Antibody Fv design against a Streptomyces glyoxalase-family protein

The target, a glyoxalase/bleomycin resistance protein/dioxygenase from Streptomyces: MARMETNRADDIGGGCGADEEVIPVLRVADAAVAVAWYARLGFVQQWEHRFEPGLPVFTEVARGRVRLFLSEHMGDARPDTLVHLRVTDLDAVAAEFGAEPEEQPWGRETELRDPDGNRLRVGSVDG

The starting Fv: VH: EVQLQQSGVELVRAGSSVKMSCKASGYNIAHGPMNWVKQRPGQGLEWIGYNFALFDYVAYNEKFKGKTTLTVDKSSSTAYMQLRSLTSEDSAVYFCARLVNVRTAKSKSYWGQGTTLTVSS VL: DIQMTQIPSSLSASLGDRVSISCRASQDIDDDLNWYQQKPDGTIKLLIYFADNLASGVPSRFSGSGSGTDYSLTISNLEQEDIATYFCQQHYSTPYTFGGGTKLEIK

In silico complex, binder last:
Amino acid sequence: MARMETNRADDIGGGCGADEEVIPVLRVADAAVAVAWYARLGFVQQWEHRFEPGLPVFTEVARGRVRLFLSEHMGDARPDTLVHLRVTDLDAVAAEFGAEPEEQPWGRETELRDPDGNRLRVGSVDG
Amino acid sequence: EVQLQQSGVELVRAGSSVKMSCKASGYNIAHGPMNWVKQRPGQGLEWIGYNFALFDYVAYNEKFKGKTTLTVDKSSSTAYMQLRSLTSEDSAVYFCARLVNVRTAKSKSYWGQGTTLTVSS
Amino acid sequence: DIQMTQIPSSLSASLGDRVSISCRASQDIDDDLNWYQQKPDGTIKLLIYFADNLASGVPSRFSGSGSGTDYSLTISNLEQEDIATYFCQQHYSTPYTFGGGTKLEIK
Repeated sequence: MARMETNRADDIGGGCGADEEVIPVLRVADAAVAVAWYARLGFVQQWEHRFEPGLPVFTEVARGRVRLFLSEHMGDARPDTLVHLRVTDLDAVAAEFGAEPEEQPWGRETELRDPDGNRLRVGSVDG
Repeated sequence: EVQLQQSGVELVRAGSSVKMSCKASGYNIAHGPMNWVKQRPGQGLEWIGYNFALFDYVAYNEKFKGKTTLTVDKSSSTAYMQLRSLTSEDSAVYFCARLVNVRTAKSKSYWGQGTTLTVSS
Repeated sequence: DIQMTQIPSSLSASLGDRVSISCRASQDIDDDLNWYQQKPDGTIKLLIYFADNLASGVPSRFSGSGSGTDYSLTISNLEQEDIATYFCQQHYSTPYTFGGGTKLEIK
């Protein structure tokens, strides 16, 4: 029978989930240090928030459509969080950090650690 | 591109309330403070407060606490400011604005065009 | 509250002049200081952020300087389009506060 009556993927995906997203919150000891480190991965700080002078900072960094929250608040996230990141420029990222991507069953990747021990497994969008 | 589009001119009676809007496009309105600023004719700028919807948090200038209510409707990407118990002192232009608070080279400030409020006795 | 004292309140200058506007905070604000331009039609744009960083699209004849409590905006080679009112603003702590403004006119 013809499959021309409807594209169920368009019907399901296009309307319901268009604005939905997941934003990891990573615990950092010093937001300024972390922002500088994530800038080497191509993330640009978008805003920061401190409820009062001297209190912990909460901030957003973004790379294209990818966003991370970085929090100095002890209760927001634990150190050593793992995030899988797929990028269009894996070799450039690896060169910046002096890393060699390793072959995995799911593709080439390299694992980076930020200053606070959070782990980024960086792979290519191409596989 | 980021744009802040404010609601139109308001002419209202003293003692009433008004609610004006600021529609944000080009970014997620909840991610960053939405500031409101008052300017009386021929006078300077006065910060009213901000709503940071991500945190469900509103900071008010004490002078405007009780006079104003700042809200955000995330689904319509619109910030609102309500002013109550209007007097002639409330006649002003009101701006919504996203203000720079980080040092990156891509930091930008965005201001709405302003909403003029005239309060008649 | 942090008081922002802006001097002068008005300024009259000739095309090509170099002018400076002073902004003093009542306490150290750690360079959390922005400068804005309001054109005669009422539109507002950012000129300088964090005391001395030039905003995107702003001519290089605008510059900011200062630290601690004392800040200034300098306009070199004044042009007709610079007719405006200029404001400083601190964002170190709430309530955020503005200087009283400087109305610049060309004589």

The Fv sat across a target strand running from V44 to H49, reaching F58 and F69 on other strands and F51 and P53 in the following loop. Binder residues are marked HC (heavy chain) or LC (light chain), and unmarked residues are the target's. Numbering is sequential along each chain. All structures and binding outcomes here were computed, and none came from an assay. Each round began from the best design so far, and replacements were carried forward only where stated.

1. The run began with HC F55V/R98Y. HC F55 had rested against H49, F51 and F58, while HC R98 grazed W47. The pair was predicted to be neutral. In a shifted pose, the valine retained only F58, the tyrosine brushed Q46 and W47, and HC N101 lost its hydrogen bond to the E48 backbone. The contacts did not explain why these losses were tolerated.

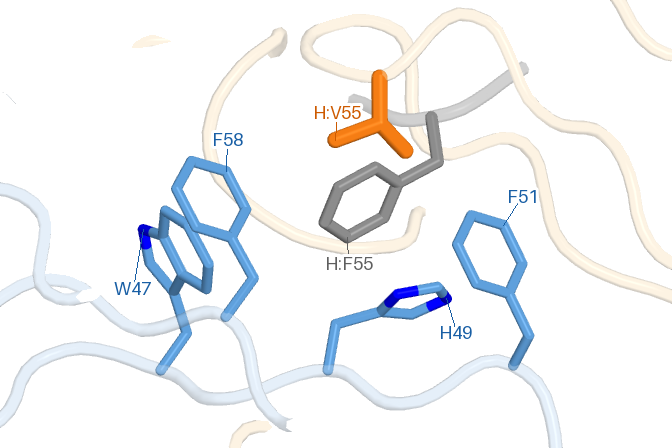
HC F55V, with the old side chain in gray, the new one in orange, and target W47, H49, F51 and F58 in blue. Throughout, dashed lines are the polar contacts of just the one model drawn; the description keeps to bonds found in a majority of the models.

2. LC Y92L replaced a tyrosine that lay against P53. Predicted binding was essentially unchanged. The leucine found no lasting partner, suggesting that the ring's contact with P53 contributed little.

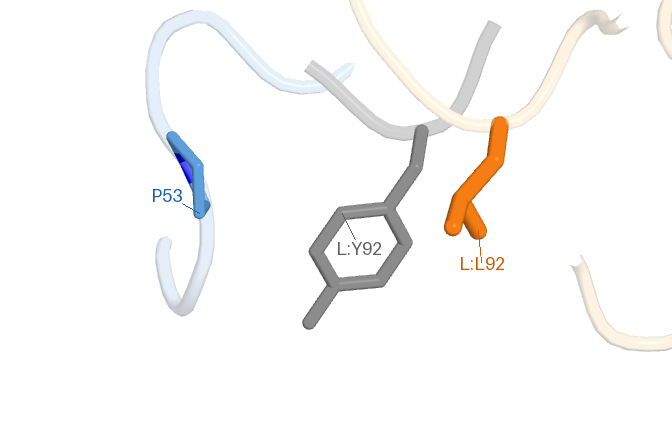
LC Y92L beside target P53.

3. HC F52G removed a CDR-H2 ring seated on W47 and H49. The variant was a far poorer predicted binder. It could not be placed reliably on the target, probably because glycine gave up the aromatic packing and loosened the loop.

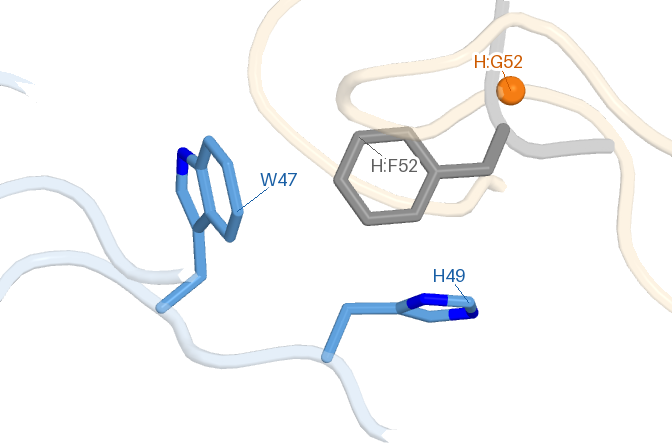
HC F52G laid onto the earlier design's pose, with target W47 and H49.

4. HC Y57I exchanged another CDR-H2 aromatic, this one touching H49 and F51. Predicted binding was weaker. Isoleucine reached F51 alone, and HC Y50 also lost its packing against H49. A broad ring seemed to cover this patch better than a short, branched side chain.

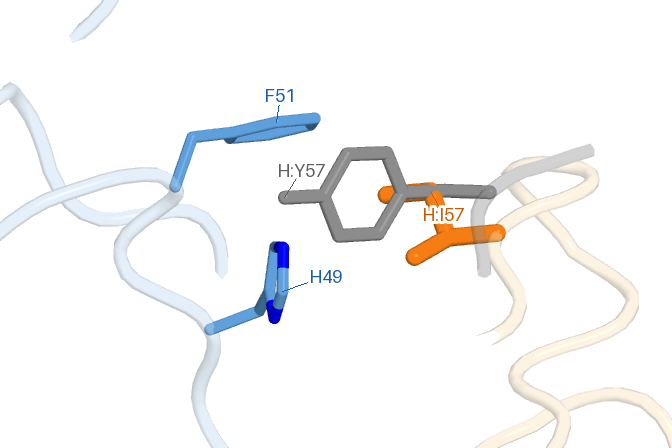
HC Y57I with target H49 and F51.

5. This round combined HC N101F with LC Y92N. The original HC asparagine had hydrogen-bonded to the E48 backbone, and the LC tyrosine had met P53. The pair was predicted to be deleterious. Phenylalanine only skimmed E48, LC N92 made no stable contact, and HC F55 and HC Y57 left H49, although HC H31 gained E60. Losing the backbone hydrogen bond may have mattered, but neither replacement was tested alone.

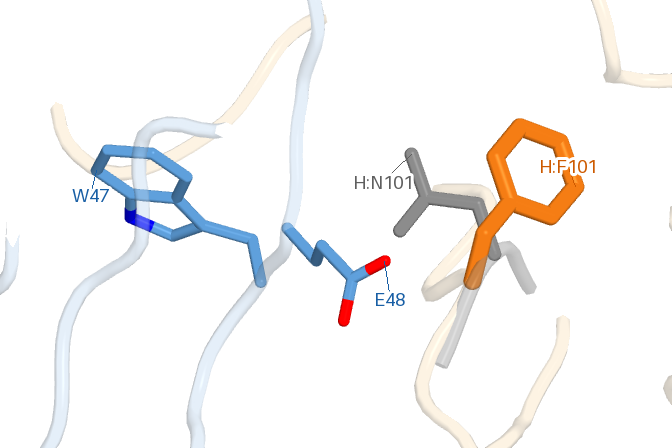
HC N101F with target W47 and E48.

6. HC G32K and LC Y92V replaced a glycine at the edge of W47 and the tyrosine on P53. Together they were expected to reduce affinity sharply. Lysine lay against W47, valine had no steady partner, and HC H31 moved from F69 to R67. A long, charged side chain may have disturbed the seating of CDR-H1.

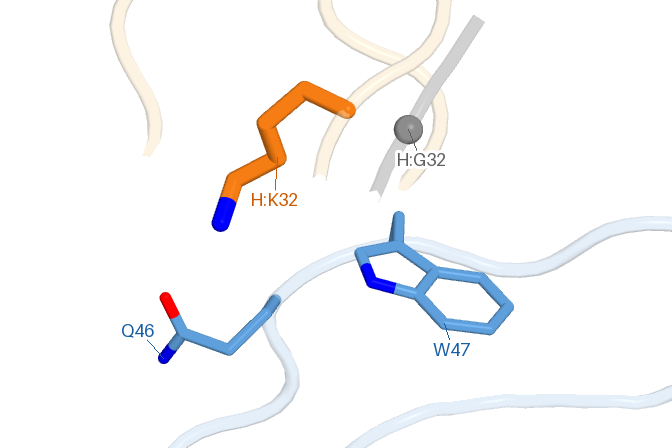
HC G32K with target Q46 and W47.

7. HC F52W/V102N altered the phenylalanine on W47 and H49 and the valine spanning Q45, W47 and E48. Predicted binding was much weaker, and no dependable pose emerged. An oversized ring, a polar group at a packing position, or both could have been responsible.

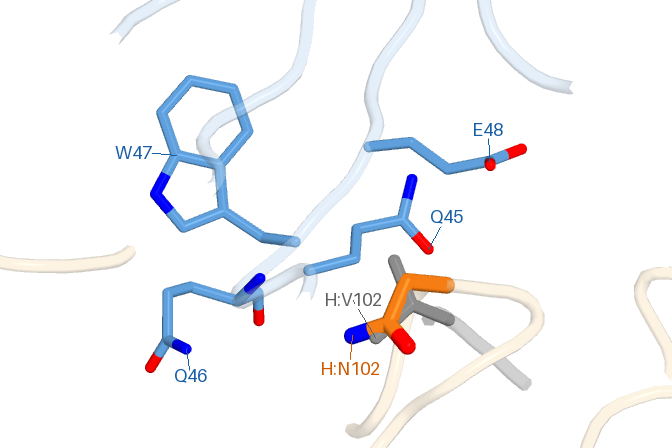
HC V102N with target Q45, Q46, W47 and E48.

8. LC S93H changed a serine that touched P53. The replacement was predicted to be neutral. Histidine held no persistent contact, while HC N101 picked up W47. The serine's contact appeared dispensable.

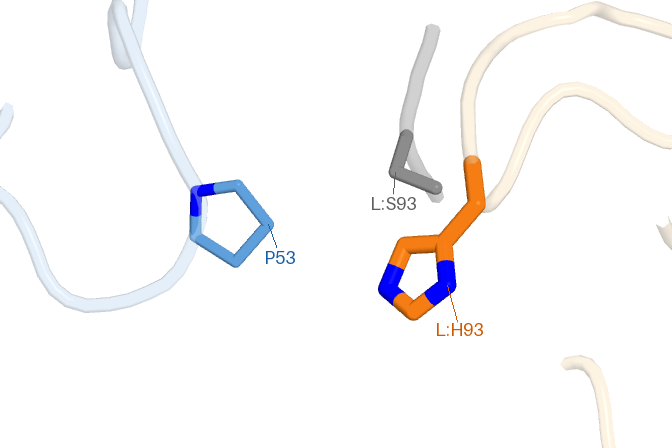
LC S93H beside target P53.

9. HC V102Q replaced the valine lying across Q45, W47 and E48. The result was a poorer predicted binder. Glutamine kept Q45 and W47 and hydrogen-bonded to the W47 backbone, but lost E48. HC T104 also left V44, and HC F55 and HC Y57 left H49. The new bond apparently did not repay the cost of accommodating a longer polar side chain.

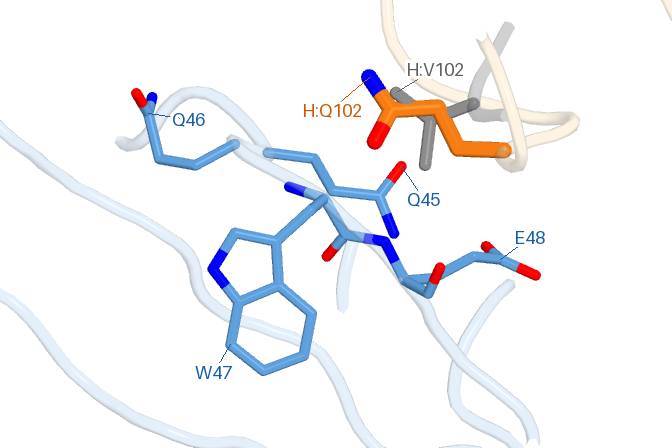
HC V102Q along target Q45 to E48.

10. LC Y92A trimmed the tyrosine on P53 to a methyl group. Predicted binding stayed about the same. Alanine made no sustained contact and the remaining interface held, supporting the inference from round 2 that this ring was optional.

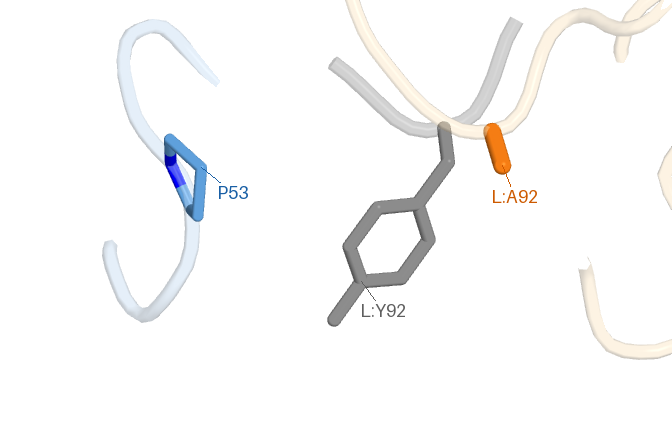
LC Y92A beside target P53.

11. HC G32K was next made alone, at the glycine bordering W47. It was predicted to be strongly deleterious, and the complex had no convincing pose. Lysine was therefore sufficient to account for round 6, plausibly because its length and charge fitted badly beside the indole.

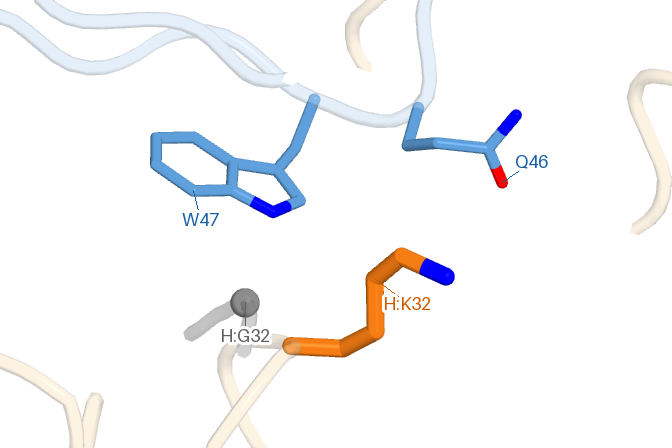
HC G32K near target Q46 and W47.

12. HC V102R came with LC Y92V, replacing the valine on Q45, W47 and E48 and the tyrosine on P53. Predicted binding was far weaker. The Fv shifted, arginine merely brushed E48, and LC V92 stayed unengaged. Given the tolerance at LC 92 and the result of round 9, the likelier cause was losing a compact hydrophobic residue at HC 102.

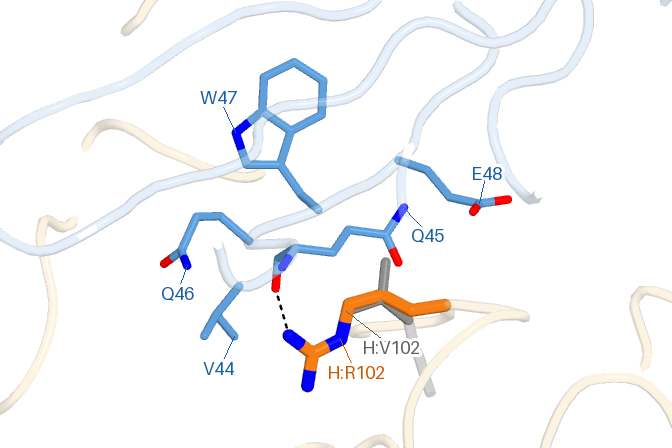
HC V102R along target V44 to E48.

13. HC Y27D/G32P changed a tyrosine with no regular target contact and the glycine bordering W47. The variant was a better predicted binder and became the best design so far. Proline settled against W47, while aspartate stayed unengaged. In the shifted pose, HC H31 gained a hydrogen bond to W47 and LC S93 one to E52, though HC N101 lost its bond to E48. Unlike lysine, proline could plausibly cover the indole compactly and stiffen the loop, but its contribution was not separated from the aspartate's.

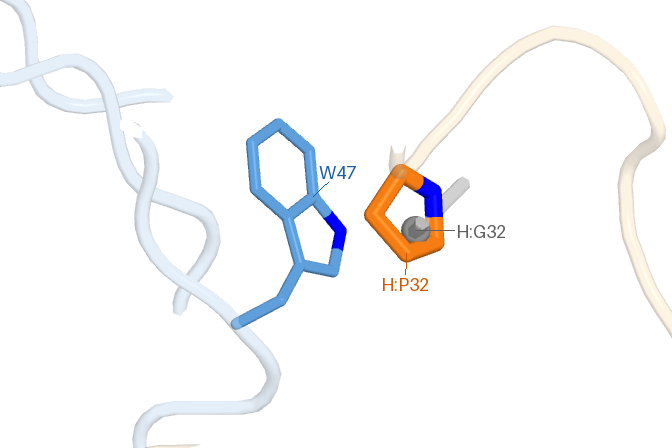
HC G32P beside target W47.

14. HC V100R replaced a valine in marginal contact with W47 and E48. It was predicted to be neutral. The pose moved, HC H31 lost F69, and arginine found no steady partner, so its charge probably went unused.

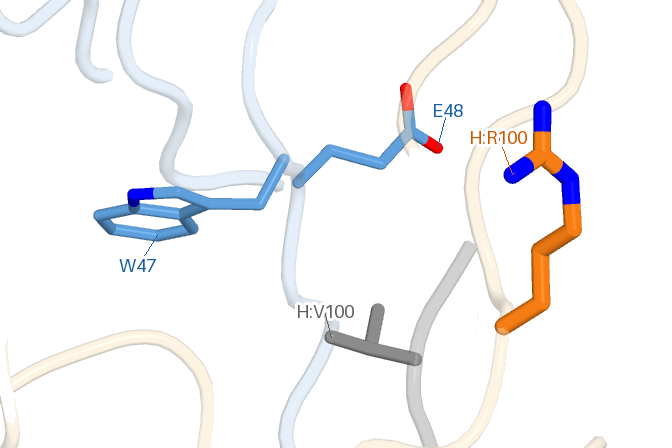
HC V100R with target W47 and E48.

15. HC N101R changed an asparagine that by now had no stable target contact. It was expected to enhance affinity and was carried forward. Arginine lay along E48, and their backbones hydrogen-bonded. HC R103 gained a salt bridge to E48 and a backbone hydrogen bond to Q45, and HC V100 closed onto W47. Better alignment of CDR-H3 with the strand seemingly outweighed the nearby positive charge of R50 and the lost contacts of HC V102 with E48 and LC S93 with E52.

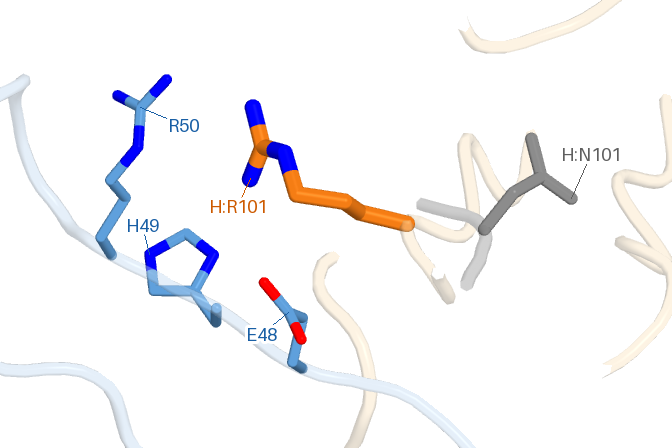
HC N101R with target E48, H49 and R50.

16. HC H31R/R103K replaced a histidine that hydrogen-bonded to W47 and E60 and touched F69, and the arginine engaging Q45 and E48. Predicted binding was stronger, and both replacements were kept. HC R31 formed salt bridges with E21 and E60 and packed against W47, E60 and F69, despite the like charge of R67 nearby. HC K103 kept the backbone bond to Q45 and lay against E48, whose salt bridge passed to HC R101. Arginine's reach to the glutamates was a plausible cause, although the replacements were not tested separately.

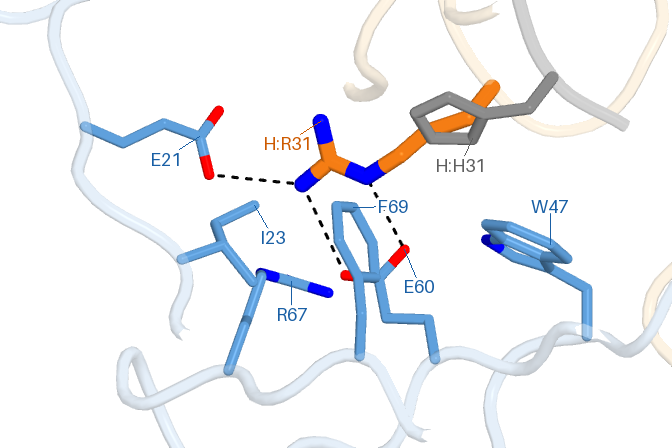
HC H31R with target E21, I23, W47, E60, R67 and F69.

The best design overall carried HC Y27D/H31R/G32P/N101R/R103K. It was a far better predicted binder than the start, with a confidently modelled interface.

Its sequence: VH: EVQLQQSGVELVRAGSSVKMSCKASGDNIARPPMNWVKQRPGQGLEWIGYNFALFDYVAYNEKFKGKTTLTVDKSSSTAYMQLRSLTSEDSAVYFCARLVRVKTAKSKSYWGQGTTLTVSS VL: DIQMTQIPSSLSASLGDRVSISCRASQDIDDDLNWYQQKPDGTIKLLIYFADNLASGVPSRFSGSGSGTDYSLTISNLEQEDIATYFCQQHYSTPYTFGGGTKLEIK

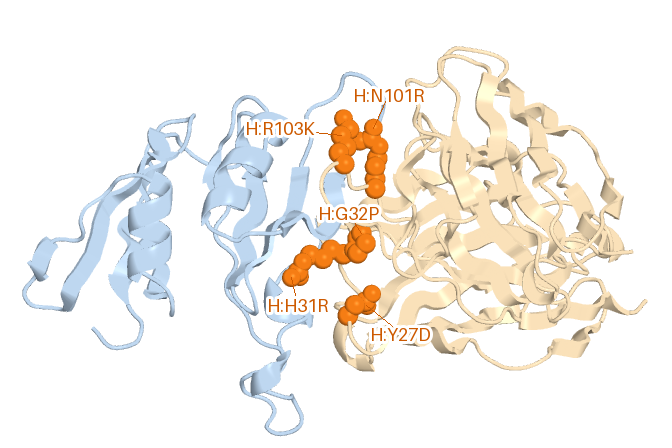
The whole final complex, with the target in pale blue, the binder in pale orange, and side chains that differ from the start as orange spheres.

The predictions favor a heavy chain that fits closely around target W47 and H49. They favor phenylalanine at HC 52, tyrosine at HC 57 beside F51, a compact hydrophobic residue at HC 102, and proline at HC 32, tested only alongside HC D27. HC Y50 and HC L54 also lined this patch but were never varied.

Around that core, the predictions favor long basic side chains where they can reach glutamates: arginine at HC 101 for E48, and arginine at HC 31, tested with HC K103, for E21 and E60. Positive charge at HC 100 brought no predicted gain. The light chain met the R50 to P53 loop, where LC 92 and LC 93 tolerated change in the starting design. The predictions argue against lysine at HC 32, removing the ring at HC 52 or HC 57, and polar or charged side chains at HC 102.